The starting design is an 87-residue minibinder set against a putative oxidoreductase from Actinomycetes. All the structures and binding effects described here come from prediction, not from measurement.

The target, possibly one domain of a larger protein: MDDTPVHAKGDLPSPFDLFSLEGKVALVTGGSRGMGREMSVAFARAGADVVVASRNLEKCEEVAAEIRSTTGRDALAYSCHMGRWDEIEGLVEATYAKFGKVDVLVNNAGMSPVYDKVTDVTEKMYDSVLNLNLKGPFRLTQMVGTRMKERGSGSVINVSSTGSLRPMGSIIPYAAAKNGLNAMTEGYAELLGPEVRVNTLMPGQYLTDIAAAWDMEHTNRMASRLHLERIGNPAEIVGAALFLASDASSYTSGTIVRSDGGIP

The starting binder: GWEVLNLENYLILQGPDEVIVKVKPENEDEDIFKVQKKRIERMVERLQKEGVSISAELEVKEKSLDVTLKWKAKFMKKVLSRMAKVL

Predicted complex (target, then binder):
Amino acid sequence: MDDTPVHAKGDLPSPFDLFSLEGKVALVTGGSRGMGREMSVAFARAGADVVVASRNLEKCEEVAAEIRSTTGRDALAYSCHMGRWDEIEGLVEATYAKFGKVDVLVNNAGMSPVYDKVTDVTEKMYDSVLNLNLKGPFRLTQMVGTRMKERGSGSVINVSSTGSLRPMGSIIPYAAAKNGLNAMTEGYAELLGPEVRVNTLMPGQYLTDIAAAWDMEHTNRMASRLHLERIGNPAEIVGAALFLASDASSYTSGTIVRSDGGIP
Amino acid sequence: GWEVLNLENYLILQGPDEVIVKVKPENEDEDIFKVQKKRIERMVERLQKEGVSISAELEVKEKSLDVTLKWKAKFMKKVLSRMAKVL
């Protein structure tokens, strides 16, 4: 196998080859809805077989079926609570039993409960937020990333939040967890390199279905402060995700790619 | 008429003067639902102080927060917009 970097010979692959995931296996947590669904489907369209993991098996099956029917790629739906350390091993075992490898790992499962008063936050709520947004990604990367390194290649994408850069008082545990996740990107990039790249994908505000249903007027007013003067649609994360997942980013590791509509 | 909205974290039955919401973020726990319940209760109290005729029934369950809000039909847009901000 030739370990020469993509451009070391002076040959430039076609743009399609650079972004291709043909023959690769992608594991996407929180993959059954929103940005996770969009990434799962986009990776399959780029040629990957995909593991769609979330707590809702039915929604994971819907996405897996869509992938099979629209792309011809294989998909595995798996029910896993990414905030529960012990459940993550089962996800990894099922993934490797089905596909034998993971080439792309997306740590996208997360939640940001909002509170009115910080004194409403209980220890259990605090722990739940950190477990899902920080500890789970650590454990999954520990198991999958080390196997990627042993195999000689891989890409890990940690989905963070611009809330880690501009924390609001209503989401302190979440912002802390996402800053910890940003730190883990750099630490794992060092540990798992040179074989494995590890990067943060940092979304800003993307349209939710509840806002679309009930609150577009307010959403548009708040979005007017962004340089792009609009909220992002979940599908718009796909370009950055494909860049980080593919050989197009072969010299990109330990960094952050922001996709946030231009926060001032 | 009534509609069913099957959203990412919510199952919603929506009528002209009533909404029934099952808040079920996948695998959220009871403590998070309790905080969400408090936010909704405070929202309802603020609406009542603004003169909105609204009532609420909220139940925290192991795997969901079930919410029923009833209001006079002319307040539908205001109630749903406020609800979106606290969900």

The binder's first helix lies along the target's V114 to M125, while its second helix and two strands gather around the target's I210, W214 and D215. One binder loop, L7 to N9, reaches between the target's R33 and D209. Another, E26 to D29, runs from the target's R55 toward S128. Each variant is compared with its parent, the best design up to that point.

V35Q replaces a valine in the binder's first helix that rests against the target's Y115, D120 and M125. The swap is predicted to reduce affinity sharply, and the parent stays. The variant cannot be placed reliably on the target, so its contacts are unknown. A longer, polar side chain probably fits poorly between an aromatic ring and a methionine.

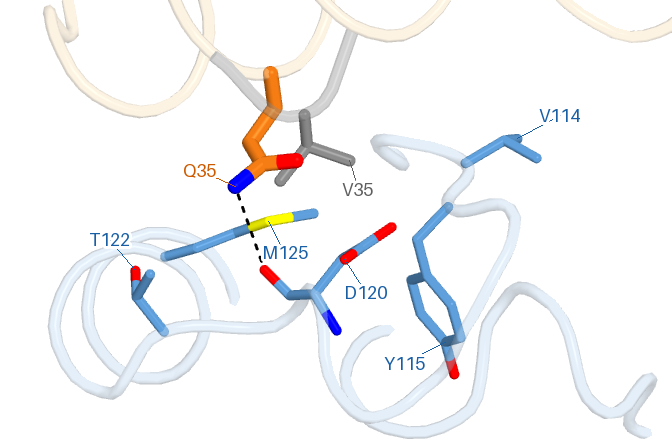
V35Q beside the target's Y115, D120 and M125, with the old side chain gray, the new one orange and target residues blue. These views use one predicted model apiece and draw its polar contacts as dashes; a bond that most other predictions lack is treated as absent in the text.

K85R changes a lysine in the second helix that lies against the target's D215 and H218. In the modelled complex, the variant binds more favorably than the parent and takes its place. Arginine keeps the H218 contact and forms a salt bridge with D215. Its guanidinium group pairs well with a carboxylate, which plausibly outweighs the target's nearby R221 and some lost contacts at the binder's E26 and N27.

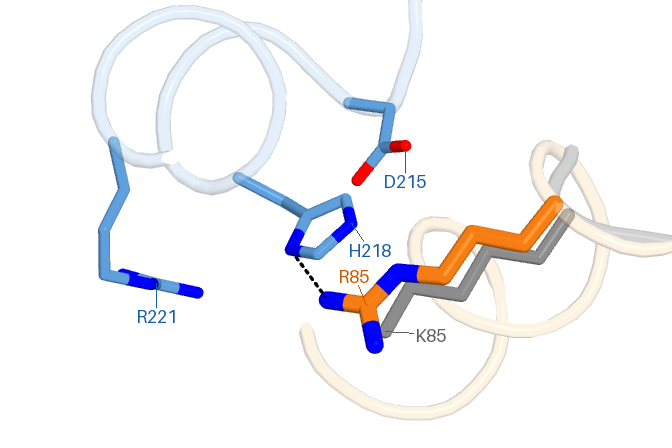
K85R with the target's D215, H218 and R221.

D29F puts an aromatic ring in place of a loop aspartate that hydrogen-bonds to the target's S128. In a word, the prediction is neutral, and the parent is retained. Phenylalanine leans on the same serine, apparently trading a polar contact for packing of similar worth.

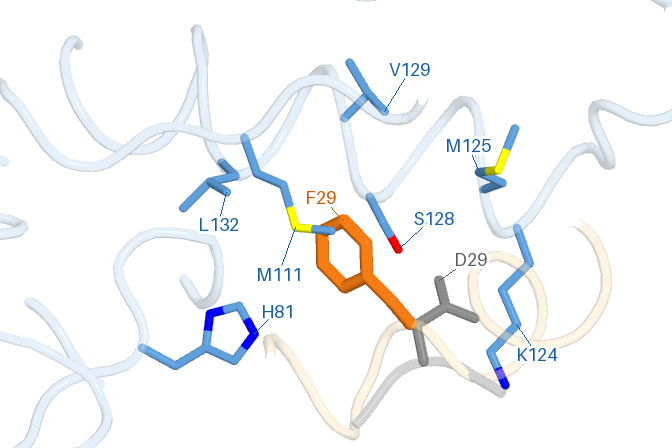
D29F near the target's M111, S128 and L132.

N9D+G15R+D29F combines that loop swap with two others. In the parent, N9 hydrogen-bonds to the target's R33 and D29 to its S128, while G15 has no lasting contact. The combination is predicted to enhance affinity and becomes the parent. D9 forms a salt bridge with R33, although the binder's E26 loses its own, and R15 stays off the target. F29 now settles among the target's M111, P113, S128, V129 and L132. Since D29F alone is neutral, the new charge pair is a tempting explanation, but the ring also sits differently, and the contributions cannot be separated.

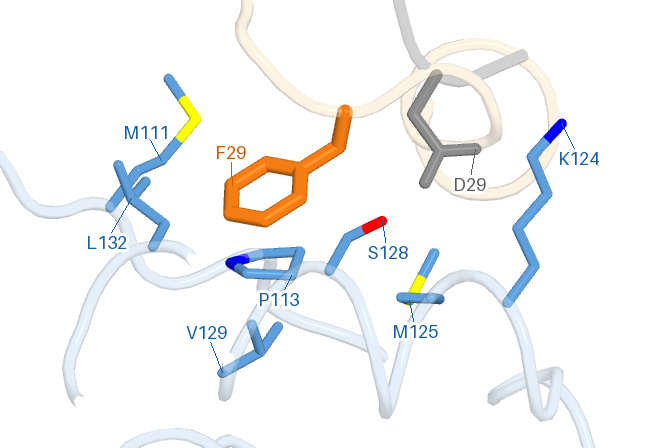
D29F among the target's M111, P113, S128, V129 and L132.

E28Y+F29V alters that phenylalanine and its neighbor E28, which touches the target's R55 and hydrogen-bonds through its backbone to H81. Computed binding is more favorable than the parent's, and both swaps are carried forward. Y28 takes over the target's M111 and P113, while V29 keeps to S128. The binder's D31 and R39 also gain packing against the target's K124 and Y115. The nonpolar methionine and proline may be better served by a ring at position 28, though neither swap is tested alone.

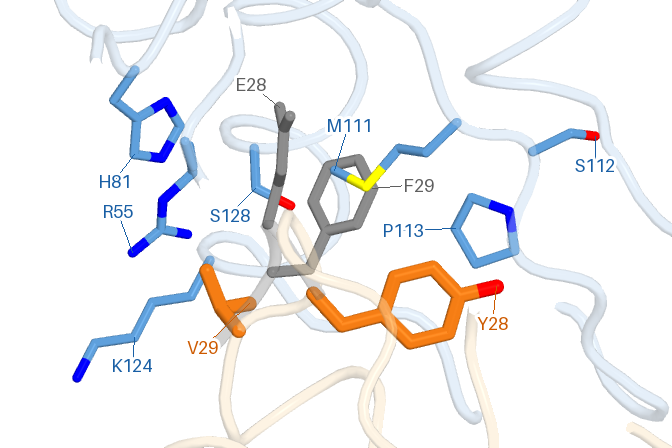
E28Y+F29V with the target's R55, H81, M111, P113 and S128.

Q14V+V29Y+S81F changes the valine beside the target's S128, along with Q14 and S81, which hydrogen-bond to the target's W214 and D215. The predicted result is, in short, much worse, and the swaps are dropped. Y29 hydrogen-bonds to S128 and the backbone of K124, but V14 and F81 find no stable partner, and the binder's V19 leaves W214. Losses around the tryptophan may outweigh what the tyrosine adds.

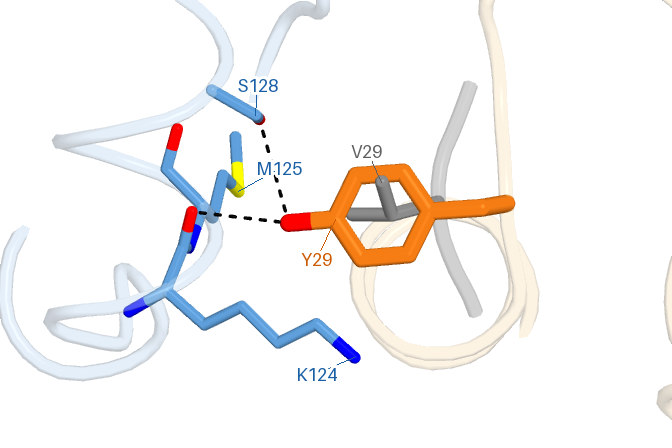
V29Y beside the target's K124, M125 and S128.

R85Q removes the charge from the arginine that pairs with the target's D215 and touches H218. The change is predicted to be affinity-neutral, so R85 remains. Glutamine touches both residues and hydrogen-bonds to D215. A salt bridge thus seems dispensable here, perhaps because a neutral donor also escapes repulsion from the target's R221.

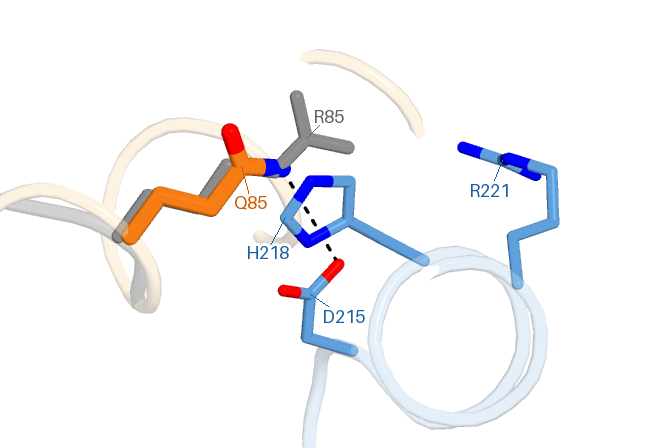
R85Q with the target's D215, H218 and R221.

E8K+S81A reverses one charge and removes a hydroxyl. The binder's E8 forms a salt bridge with the target's R33 and a hydrogen bond to the backbone of G34, but lies near the acidic D209; S81 bonds to the target's D215. The modelled variant binds about as favorably as the parent, which stays. K8 still touches R33 and keeps a backbone hydrogen bond to D209, while A81 only grazes W214 and D215. Between target residues of opposite sign, either charge at position 8 may meet both attraction and repulsion.

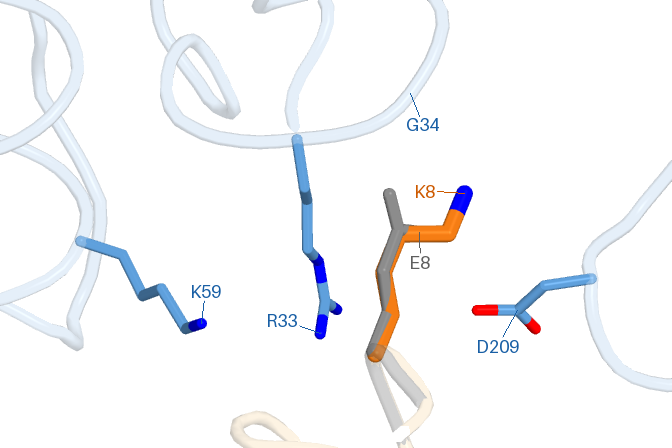
E8K near the target's R33, G34, K59 and D209.

I12V shortens a strand residue that rests on the target's W214. The computed verdict is neutral, and I12 is kept. Valine still reaches the indole ring, which suggests that the extra carbon of isoleucine adds little.

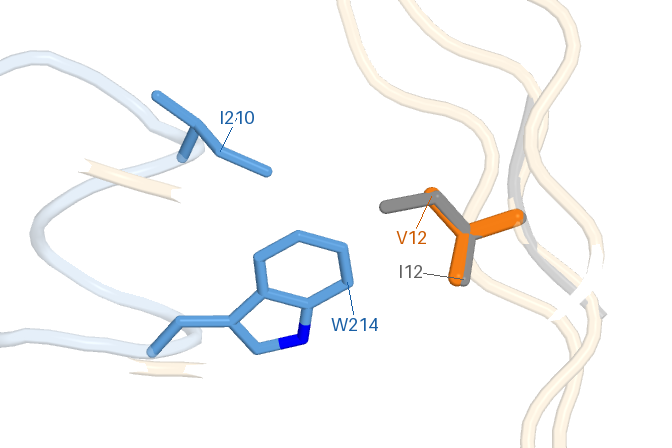
I12V beside the target's I210 and W214.

I32E+L80V+S81R involves both helices. I32 nestles against the target's M111, P113 and M125, L80 against W214, and S81 bonds to D215. Predicted affinity falls steeply, leaving the parent in place. E32 retains only M111, whereas V80 still meets W214 and R81 gains a salt bridge with the target's E217. The cost of putting a carboxylate in a nonpolar patch is the likeliest cause, although the other swaps may share in it.

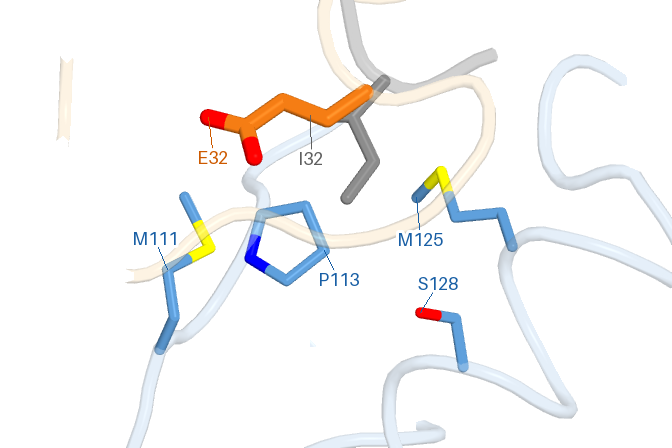
I32E with the target's M111, P113, M125 and S128.

E8G+E26K+D31I replaces three acidic binder residues. E8 engages the target's R33, G34 and D209, E26 hydrogen-bonds with R55, and D31 bonds to T122 while touching K124. This variant is expected to bind far less favorably than the parent and is set aside. No dependable bound arrangement emerges. Glycine could loosen its loop, lysine could be repelled by R55, and isoleucine cannot supply the side-chain bond to T122, but none can be singled out.

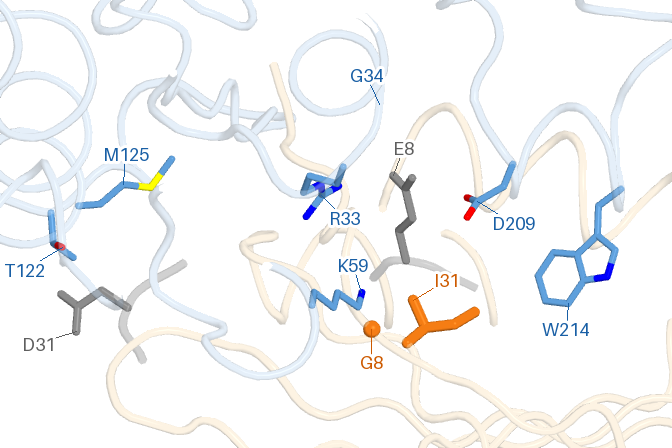
E8G and D31I, laid onto the parent's pose, near the target's R33, G34, T122 and D209.

Y10L+K38H exchanges a strand tyrosine lying on the target's I210 and a helix lysine paired with its D120. Put briefly, the prediction is far worse, and neither swap is kept. Leucine still touches I210, but H38 holds no contact, and the binder's E8 loses its backbone bond to the target's D209. A shorter, mostly uncharged histidine is probably a poor partner for D120, and losing the tyrosine ring may also shift the adjoining loop.

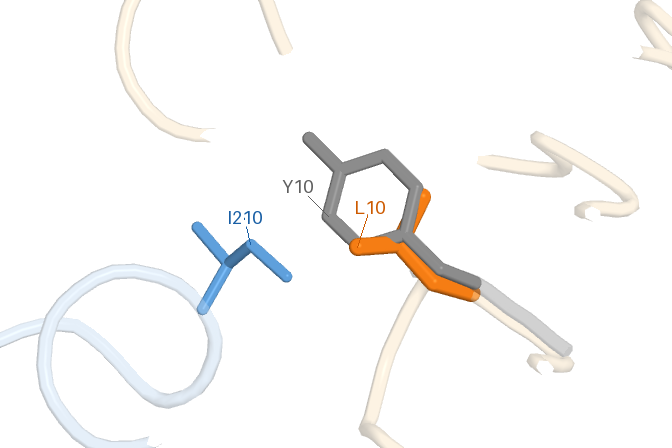
Y10L beside the target's I210.

I12V+E26H+Y28F repeats the trim beside the target's W214 and changes E26, bonded to the target's R55, and Y28, which covers its M111 and P113. The set is predicted to lower affinity greatly, so the parent stands. V12 keeps its contact. H26 touches the target's R33 but holds R55 only through its own backbone, and F28 loses P113. Because I12V alone is neutral, suspicion falls on one or both loop swaps.

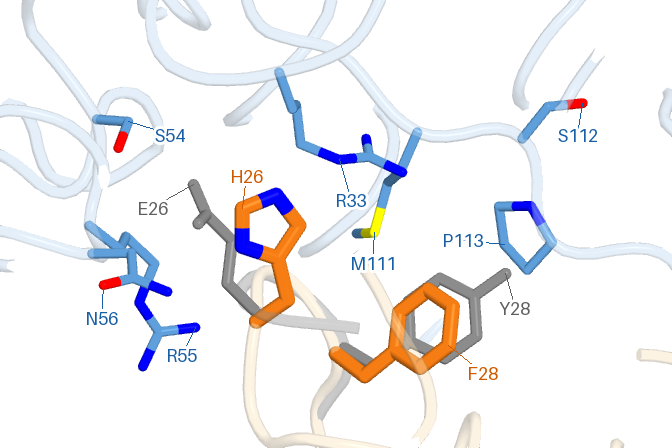
E26H and Y28F with the target's R33, R55, M111 and P113.

P25G+V29F+M83L changes a loop proline with no regular target contact, the valine at the target's S128, and a methionine on its W214. In the model, binding is about as favorable as for the parent, which is retained. G25 remains out of contact, F29 touches K124 and S128, and L83 stays on W214. The binder's E26 gains a hydrogen bond to the target's S54. These positions appear tolerant, though opposing effects could be cancelling.

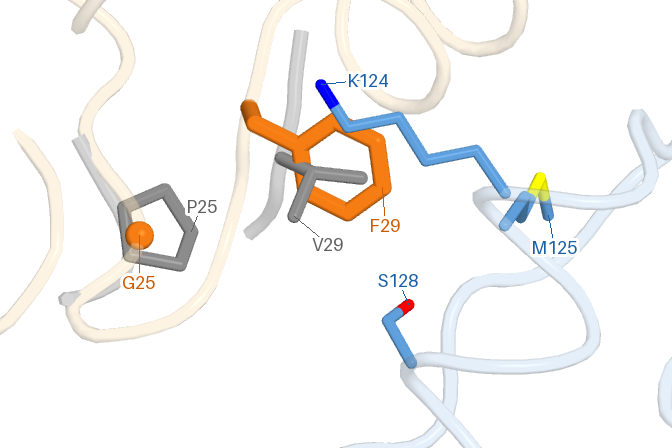
V29F and P25G, shown with the target's K124, M125 and S128.

D9Q+Q14V replaces the aspartate paired with the target's R33 and the glutamine bonded to its W214. The word for this prediction is worse, and the parent stays. Q9 meets R33 with a hydrogen bond in place of the salt bridge, and V14 loses touch with the target, although the binder's L5 now reaches W214. Either polar loss could account for the decline.

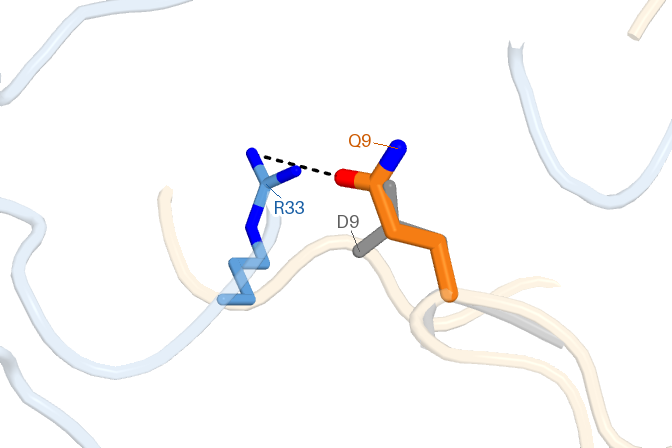
D9Q beside the target's R33.

Y28V+A84Y removes the ring that lies on the target's M111 and P113 and adds one where alanine sits against its W214 and D215. The computed effect is a large loss of affinity, and the pair is not adopted. V28 only brushes the target, and the binder's E26 loses part of its hold on R55. Y84 extends its contacts to the target's I210 and A211. Uncovering the nonpolar patch may cost more than this repays, or the bulk at position 84 may itself be unwelcome.

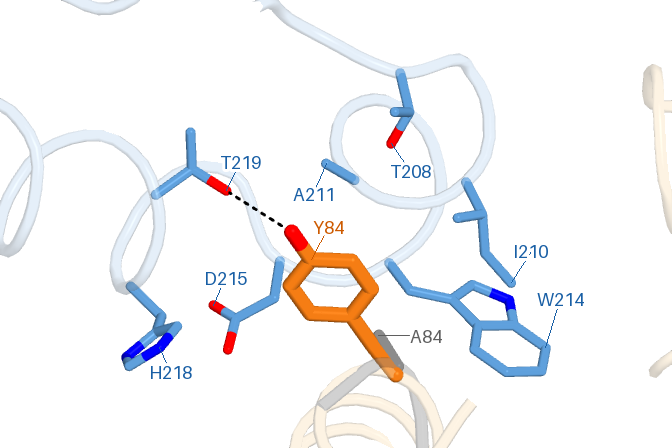
A84Y among the target's I210, A211, W214 and D215.

D9W puts a large aromatic group in place of the aspartate that pairs with the target's R33. The modelled variant binds much less favorably than the parent and is discarded. Tryptophan lies against the target's R33 and M111, but the salt bridge is gone, the binder's Y10 leaves the target's I210, and its E26 and N27 rearrange their contacts. Lost charge pairing and added bulk probably both matter.

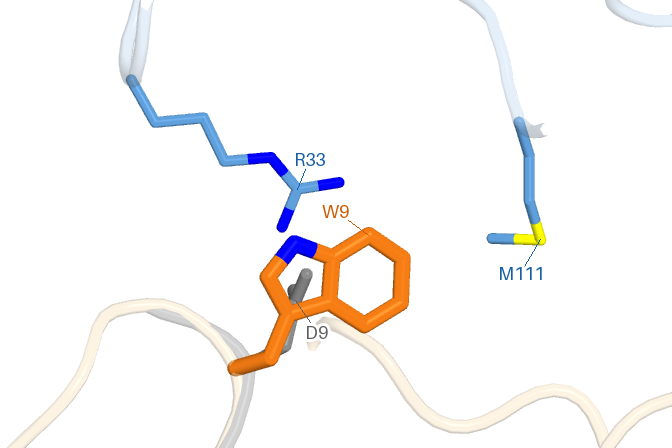
D9W with the target's R33 and M111.

The best design overall is N9D+G15R+E28Y+D29V+K85R, relative to the start. It has a confidently modelled interface and is predicted to bind far better than the starting design.

Its sequence: GWEVLNLEDYLILQRPDEVIVKVKPENYVEDIFKVQKKRIERMVERLQKEGVSISAELEVKEKSLDVTLKWKAKFMKKVLSRMARVL

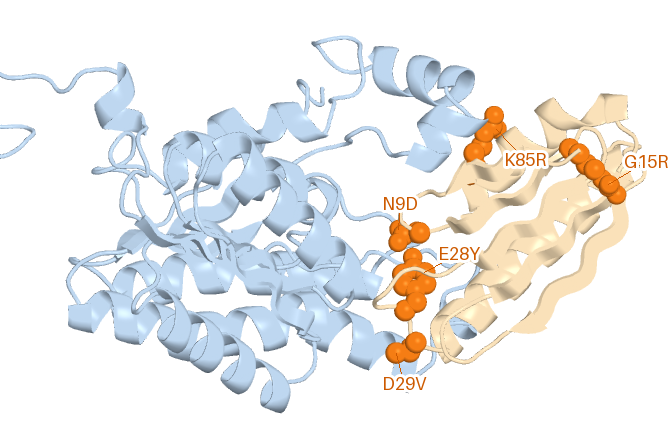
The whole final complex, with the target pale blue, the binder pale orange and the side chains that differ from the start as orange spheres.

The predictions favor a binder that covers the target's nonpolar surface around M111, P113, Y115 and M125, using tyrosine at binder position 28 and branched hydrophobic residues at 32 and 35. Around this core they favor well-matched polar partners: aspartate at 9 for the target's R33, glutamate at 26 for R55, lysine at 38 for D120, and arginine or glutamine at 85 for D215. The target's I210 and W214 form a second anchor, met by the binder's Y10, by nonpolar side chains at 12, 19, 80, 83 and 84, and by a hydrogen bond from Q14. Single swaps support the preferences at 9, 35 and 85; most of the rest are inferred from combined swaps and modelled contacts.

Binder positions 12 and 29 appear to allow some variety, as may 8, 81 and 83. The predictions argue against polar or charged groups at 32 and 35, a bulky ring at 9, and combinations that strip the polar contacts of 14, 26 or 38. Added contacts elsewhere do not reliably make up for disturbing these pairings.